# Substitutions in an antibody Fv against a Lactobacillus PTS EIIA protein

Target, a PTS EIIA type-4 domain-containing protein from Lactobacillus: MSQFIIATHSYLADGYKNSINFFNSTITNVHFINAYVDEQKNFAEELKSLLDKFKSEQVIILTDMPGGSVNKEALNLIKDYDCKVVSGINLSLVLELVMNTDNKISDETIKTAVDQARNQIVFINDLLKGDDLDD

Starting Fv: VH: EVQLVESGGGLVQPGGSLRLSCAASGFPIRAYFIHWVRQSPGKGLEWVARIYPIEGTTRYADSVKGRFTISADTSKNTAYLQMNSLRAEDTAIYYCSRGSFLLPFYLVYWGQGTLVTVSS VL: DIQMTQSPILLSASVGDRVTITCRASQDVYNLLAWYQQRTNGSPRLLIYSANRLQSGVPSRFSGSRSGTDFTLTISSLQPEDEADYYCQQVFSLPYTFGAGTKVEIK

Predicted structure:
Amino acid sequence: MSQFIIATHSYLADGYKNSINFFNSTITNVHFINAYVDEQKNFAEELKSLLDKFKSEQVIILTDMPGGSVNKEALNLIKDYDCKVVSGINLSLVLELVMNTDNKISDETIKTAVDQARNQIVFINDLLKGDDLDD
Amino acid sequence: EVQLVESGGGLVQPGGSLRLSCAASGFPIRAYFIHWVRQSPGKGLEWVARIYPIEGTTRYADSVKGRFTISADTSKNTAYLQMNSLRAEDTAIYYCSRGSFLLPFYLVYWGQGTLVTVSS
Amino acid sequence: DIQMTQSPILLSASVGDRVTITCRASQDVYNLLAWYQQRTNGSPRLLIYSANRLQSGVPSRFSGSRSGTDFTLTISSLQPEDEADYYCQQVFSLPYTFGAGTKVEIK
């Protein structure tokens, strides 16, 4: 089963934890890092510790936004681990990926989910069809 | 692995009732939109009903409103379609289908279907 | 209800041919349109979502396009396993209506 690490600026990862548990309280393969909220913790060391723990498994790292040290540290670790990095996540993308029970998730599956997630960022006012948007 | 298995179809007289089941495995049904779709020679594919168990909301096609009830039992990971006051035009293969979080209203996974025949 | 007018009803073609199926919505559905394949005795299978996006596991010879309310499914080089019924469906507004279907036969 693939392992997921959600790493975010501040407590957003805890927000994802609460939302994931709301949808499925039985998930055990998702791990959370709230970066830059504890001066005694180093993000790179926390990430490496989780990657070491799951070195024999596929790890997918989900980050709130691209750029900065979070992505640089993740990229530096890719060559030593079977890990993938997805950035700029939204709730539906996170849920889609973490609910996948496949033993190993292919690059094509990840790319497809990312493409679908981009289409979820919608200016709803452009869909001016009142009652027909019953969702 | 995601699987949906429909059951409960059969022969029933007009005015009768049937309850269809959609047994889900590989995912918790509480978290997803579940749809019923039927297929008949006369009308082809027809969307019938939708439930979103986590919000408790349901929607129905006008042709079945008031006669059919979609429900879910999350403890059994099973959705149901209660069909009352059945008519000949309800004769069809009934499929359950699931969306995804990214494609909630698209019919991404389908069961094998169960045949309902309404005839005297 | 939004009507989906699909054509042709029947299409007969040879292996290797380029096949085009069209679907017209009675009102704007934006890109919220799906294409499904159903082989004999099988369940429908999602091919295309969002008008032109290929579902995972679907061969790249399938493609979709949109021009306003007109939608097209194209099979660039027909294969024997593509013999099936094809349906469009709008998912913009309830009820999520389907086209009547197109049967694709191999000559």

The site comprised a hydrophobic patch around Phe22 and Phe23, helical surfaces spanning Ser92 to Met99 and Ala113 to Gln120, and a tail running through Leu127 to the acidic Asp134 and Asp135. All structures and changes in binding described here were computed, and none was measured.

Antibody residues carry H: or L: for the heavy or light chain and are numbered sequentially along each chain. Unprefixed residues belong to the target. Each step was compared with the template, meaning the best design up to that point.

## 1. H:F33Y

H:Phe33, in CDR-H1, had no steady contact with the target. Adding a hydroxyl with H:F33Y left the ranking essentially unchanged. The tyrosine found no lasting partner either, and L:Phe92 lost its contact with Lys129. The starting design remained the template.

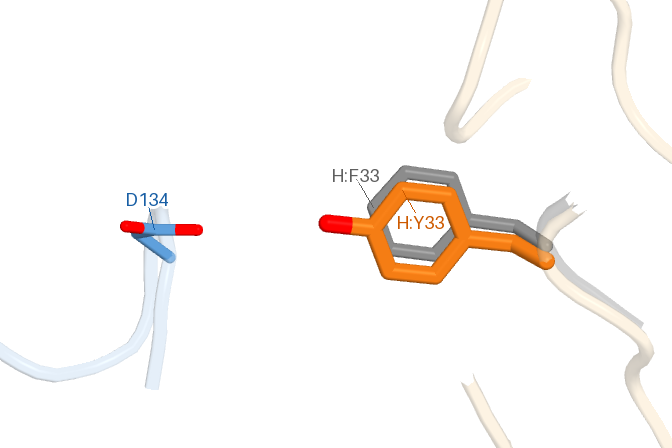
H:F33Y near Asp134, with the old side chain in gray, the new one in orange and the target in blue. Only one of the repeated predictions is pictured each time, with dashes for its possible hydrogen bonds; only those that persist from model to model count as bonds in the text.

## 2. H:F33Y and L:Y30H

The same substitution was paired with L:Y30H in CDR-L1, where the tyrosine rested against Leu127. This variant ranked better and became the template.

L:His30 kept the Leu127 contact with a smaller ring, and H:Tyr33 now formed a hydrogen bond to Asp135. Since H:F33Y alone had been neutral, the histidine probably contributed, either by itself or together with the tyrosine.

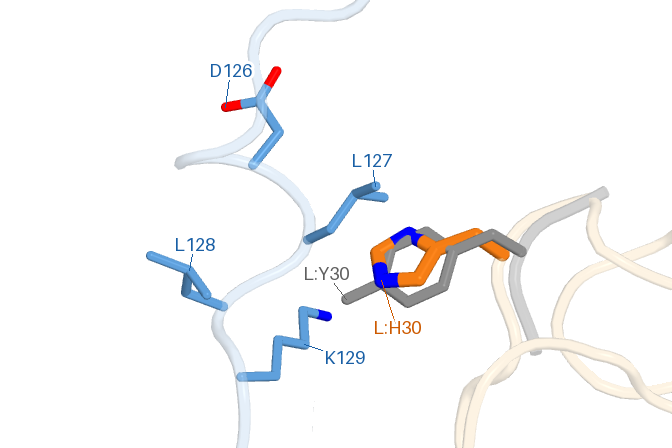
L:Y30H beside Asp126, Leu127, Leu128 and Lys129.

## 3. H:R30Y

H:Arg30, in CDR-H1, donated a hydrogen bond to the backbone of Phe22. With tyrosine in its place, computed binding fell sharply, and the template was kept.

The ring only grazed Phe22 and Phe23, and the hydrogen bond was gone. Arginine's long, flexible side chain may reach that backbone in a way a rigid ring cannot.

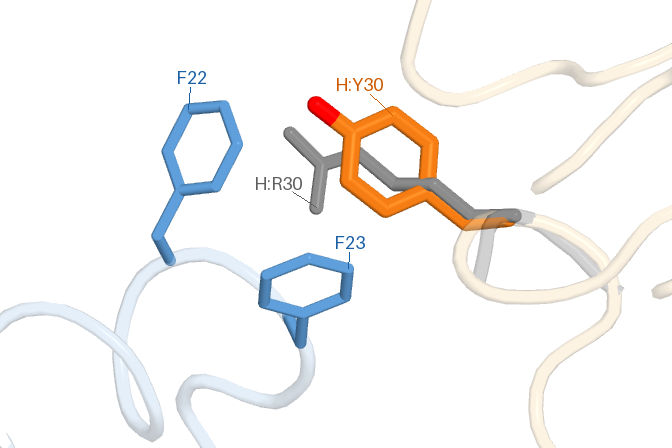
H:R30Y beside Phe22 and Phe23.

## 4. H:L102R and L:D28S

H:Leu102, in CDR-H3, nestled among Ser92, Glu96, Ala113, Gln116 and Ala117, its backbone hydrogen-bonded to Gln120. L:Asp28, in CDR-L1, had no steady contact. Changing them to arginine and serine gave a design far inferior by the score, and it was dropped.

The variant could not be placed reliably on the target. A long, charged side chain in leucine's niche was the likelier cause, although the substitutions were not separated.

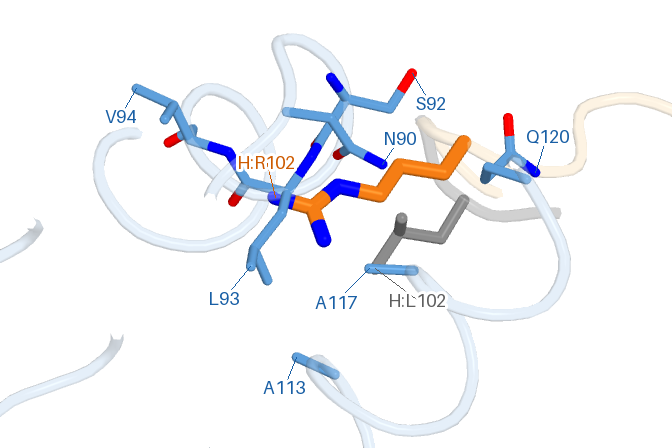
H:L102R, overlaid on the template's pose, among Ser92, Leu93, Ala113, Ala117 and Gln120.

## 5. H:I54V and L:L32Y

H:Ile54, in CDR-H2, lay against Phe22 and Phe23, while L:Leu32, in CDR-L1, had no lasting partner. With valine and tyrosine in these respective positions, the Fv was predicted to bind more tightly, and both were carried forward.

H:Val54 still met both phenylalanines despite being one carbon smaller, and L:Tyr32 reached Leu127. Extra hydrophobic contact could explain the gain, but neither substitution was made alone.

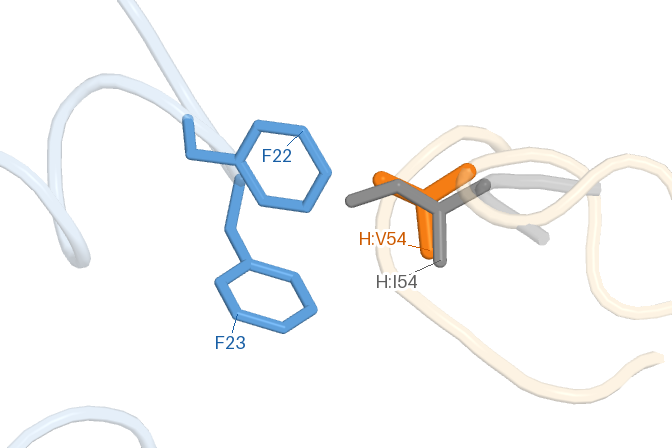
H:I54V beside Phe22 and Phe23.

## 6. H:L103N

H:Leu103, in CDR-H3, leaned on Gln116. The predicted effect of replacing it with asparagine was negative, so leucine stayed.

H:Asn103 did form a hydrogen bond to Gln116. Polar groups give up bonds to water on entering an interface, so the new bond may not have repaid the loss of leucine's nonpolar contact.

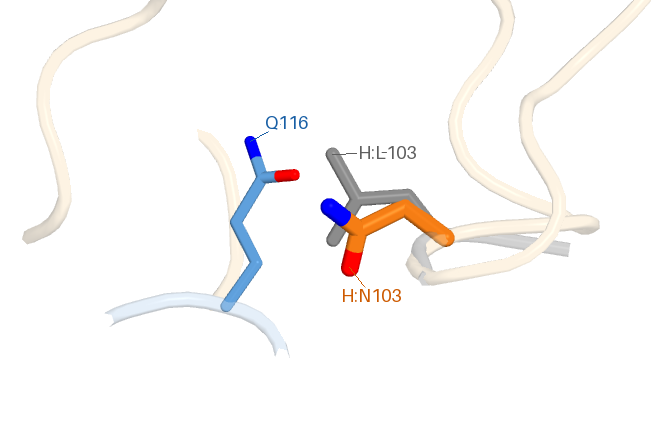
H:L103N beside Gln116.

## 7. H:R30V and L:H30Y

Valine replaced H:Arg30, the partner of the Phe22 backbone, while L:His30, against Leu127, reverted to tyrosine. The pair ranked far worse and was discarded.

No dependable binding orientation emerged. Valine's side chain cannot donate a hydrogen bond, which fitted the loss in step 3, but the reversion may also have undone the gain from step 2.

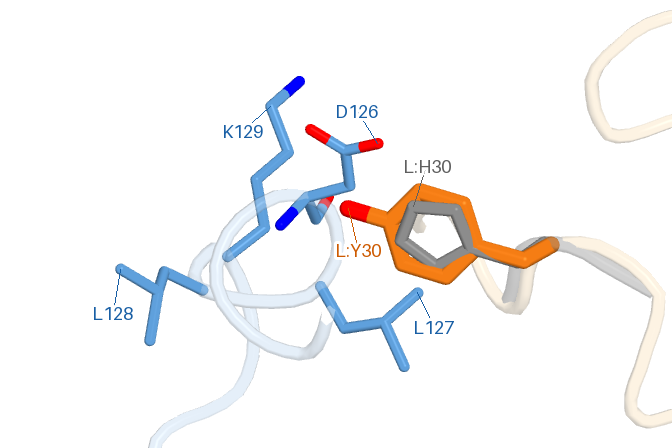
L:H30Y, overlaid on the template's pose, beside Asp126, Leu127, Leu128 and Lys129.

## 8. H:L103H

H:Leu103, still against Gln116, was next changed to histidine. Computed binding went down, leaving the template as it was.

The ring merely brushed Gln116. Together with step 6, this suggested that a nonpolar side chain suited the position better than a polar one, even opposite a glutamine.

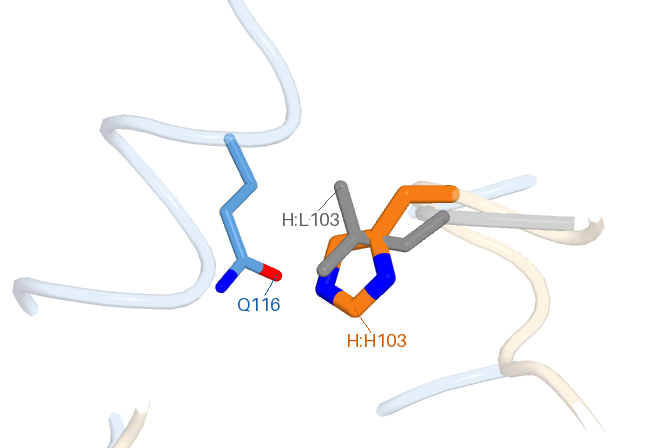
H:L103H beside Gln116.

## 9. L:Y49Q

The framework residue L:Tyr49 both lay against Gln116 and hydrogen-bonded to it. The glutamine variant was predicted to bind much more weakly and was not retained.

Its position on the target was uncertain. Glutamine can form hydrogen bonds but lacks a broad, rigid ring, which probably supplied contact surface and held the hydroxyl in place.

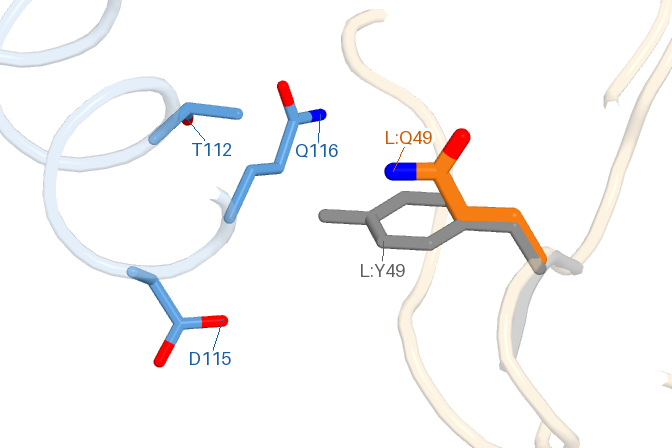
L:Y49Q, overlaid on the template's pose, near Thr112, Asp115 and Gln116.

## 10. L:Y32Q

L:Tyr32 had touched Leu127 since step 5. Glutamine here ranked about level with the template, which kept its tyrosine.

L:Gln32 made no steady contact, but L:Gln27 gained a hydrogen bond to Asp131 and L:Leu94 met Asp134. Either these compensated, or the ring's contact with Leu127 had mattered little.

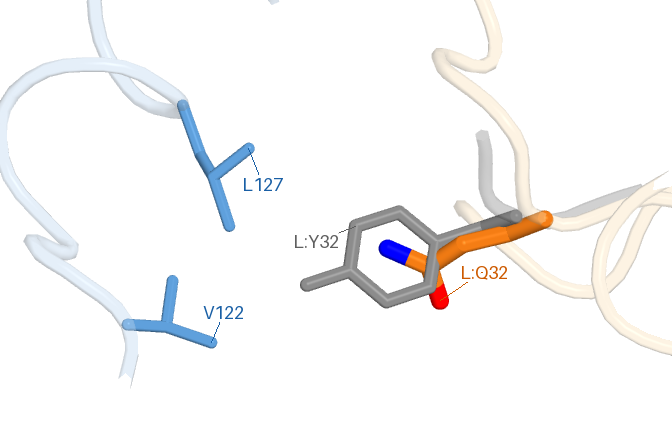
L:Y32Q near Val122 and Leu127.

## 11. H:L102Y

H:Leu102, in its niche between the helices bearing Ser92 and Ala117, was exchanged for tyrosine. The predicted effect was strongly negative, and leucine was retained.

The complex had no trustworthy arrangement from which to read contacts. Tyrosine, like the arginine in step 4, is larger and more polar than leucine, so the niche probably needed something compact and hydrophobic.

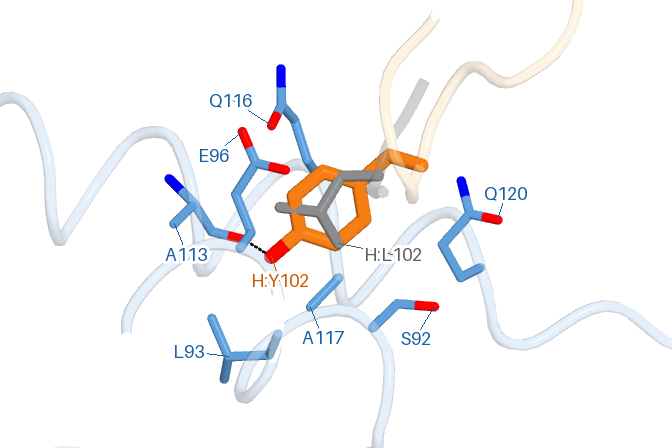
H:L102Y among Ser92, Leu93, Glu96, Ala113, Gln116, Ala117 and Gln120.

## 12. H:Y52R

H:Tyr52, in CDR-H2, made only glancing contact with Phe23. The arginine variant proved superior by the score and became the template.

H:Arg52 touched Phe23 just as lightly, so the contacts did not explain the gain. Added positive charge might have suited the target's acidic tail, but this residue formed no salt bridge.

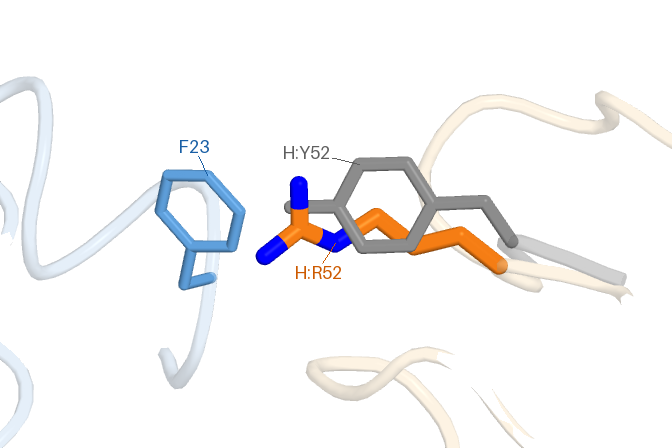
H:Y52R near Phe23.

## 13. H:R59K and H:S100H

H:Arg59, in CDR-H2, had formed a salt bridge with Asp134 in the starting design but had no steady partner by now. H:Ser100, in CDR-H3, just skimmed Glu96. With lysine and histidine in their respective places, the design ranked far worse and was set aside.

No convincing complex was obtained, and the old contacts offered little explanation. Histidine might have crowded CDR-H3, but neither substitution could be singled out.

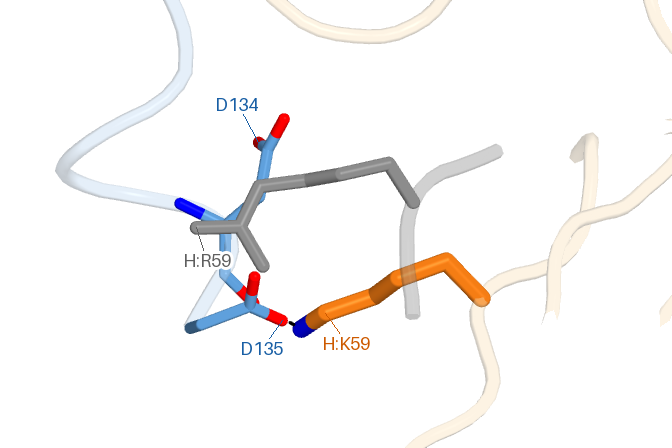
H:R59K near Asp134 and Asp135.

## 14. H:R50P

H:Arg50, in CDR-H2, formed a salt bridge with Asp135. Computed binding dropped steeply with proline, so the arginine stayed.

H:Pro50 had no steady target contact. L:Phe92 also lost Gly130, although H:Leu102 gained Leu93. The missing charge pair was a likely cause, and proline, which has no backbone NH, may also have distorted the antibody locally.

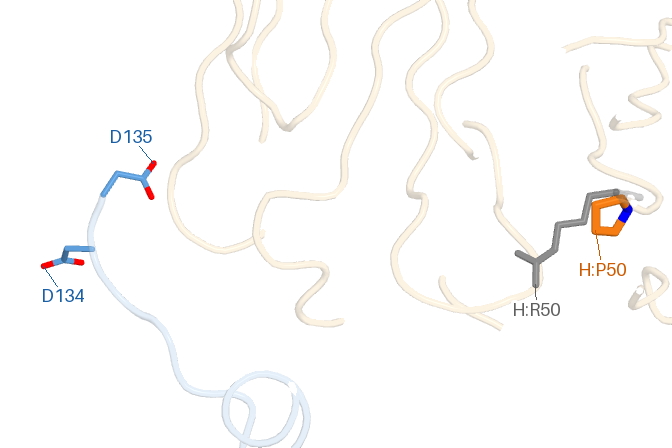
H:R50P near Asp134 and Asp135.

## The resulting design

The best design came from step 12 and carried H:F33Y, H:Y52R, H:I54V, L:Y30H and L:L32Y. It ranked far better than the start, with a moderately confident predicted interface.

Final Fv: VH: EVQLVESGGGLVQPGGSLRLSCAASGFPIRAYYIHWVRQSPGKGLEWVARIRPVEGTTRYADSVKGRFTISADTSKNTAYLQMNSLRAEDTAIYYCSRGSFLLPFYLVYWGQGTLVTVSS VL: DIQMTQSPILLSASVGDRVTITCRASQDVHNYLAWYQQRTNGSPRLLIYSANRLQSGVPSRFSGSRSGTDFTLTISSLQPEDEADYYCQQVFSLPYTFGAGTKVEIK

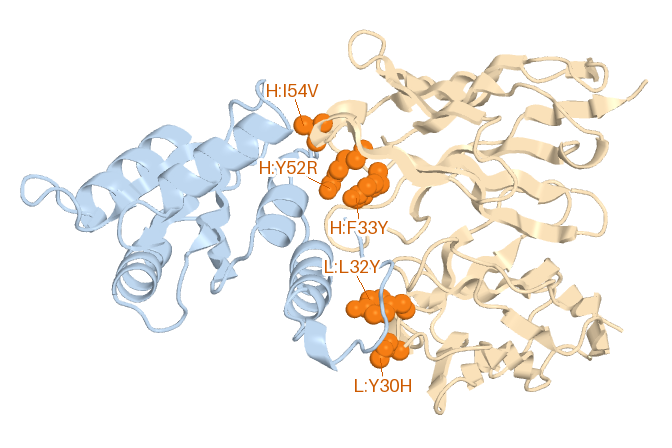
The final complex, with the target in pale blue, the Fv in pale orange and side chains differing from the start as orange spheres.

## What the predictions favor at this site

CDR-H3 carried the core of the modelled interface. H:Phe101, which was never varied, spanned Phe23, Ser92, Leu95, Glu96 and Met99. Beside it, the predictions favored a compact hydrophobic residue at H:102 and a nonpolar one at H:103, with leucine preferred at both.

Around that core, they favored arginine at H:30 for the Phe22 backbone, arginine at H:50 for Asp135, and tyrosine at L:49 for Gln116. L:Arg53 paired with Asp115 but went untested. Arginine also outranked tyrosine at H:52, for unclear reasons.

Other positions appeared more forgiving: H:54 met Phe22 and Phe23 with valine or isoleucine, and L:32 accepted tyrosine or glutamine. Histidine at L:30 was favored in combination with tyrosine at H:33.

The predictions argued against enlarging H:102, making H:103 polar, removing the ring at L:49, giving up the arginines at H:30 and H:50, or combining H:R59K with H:S100H.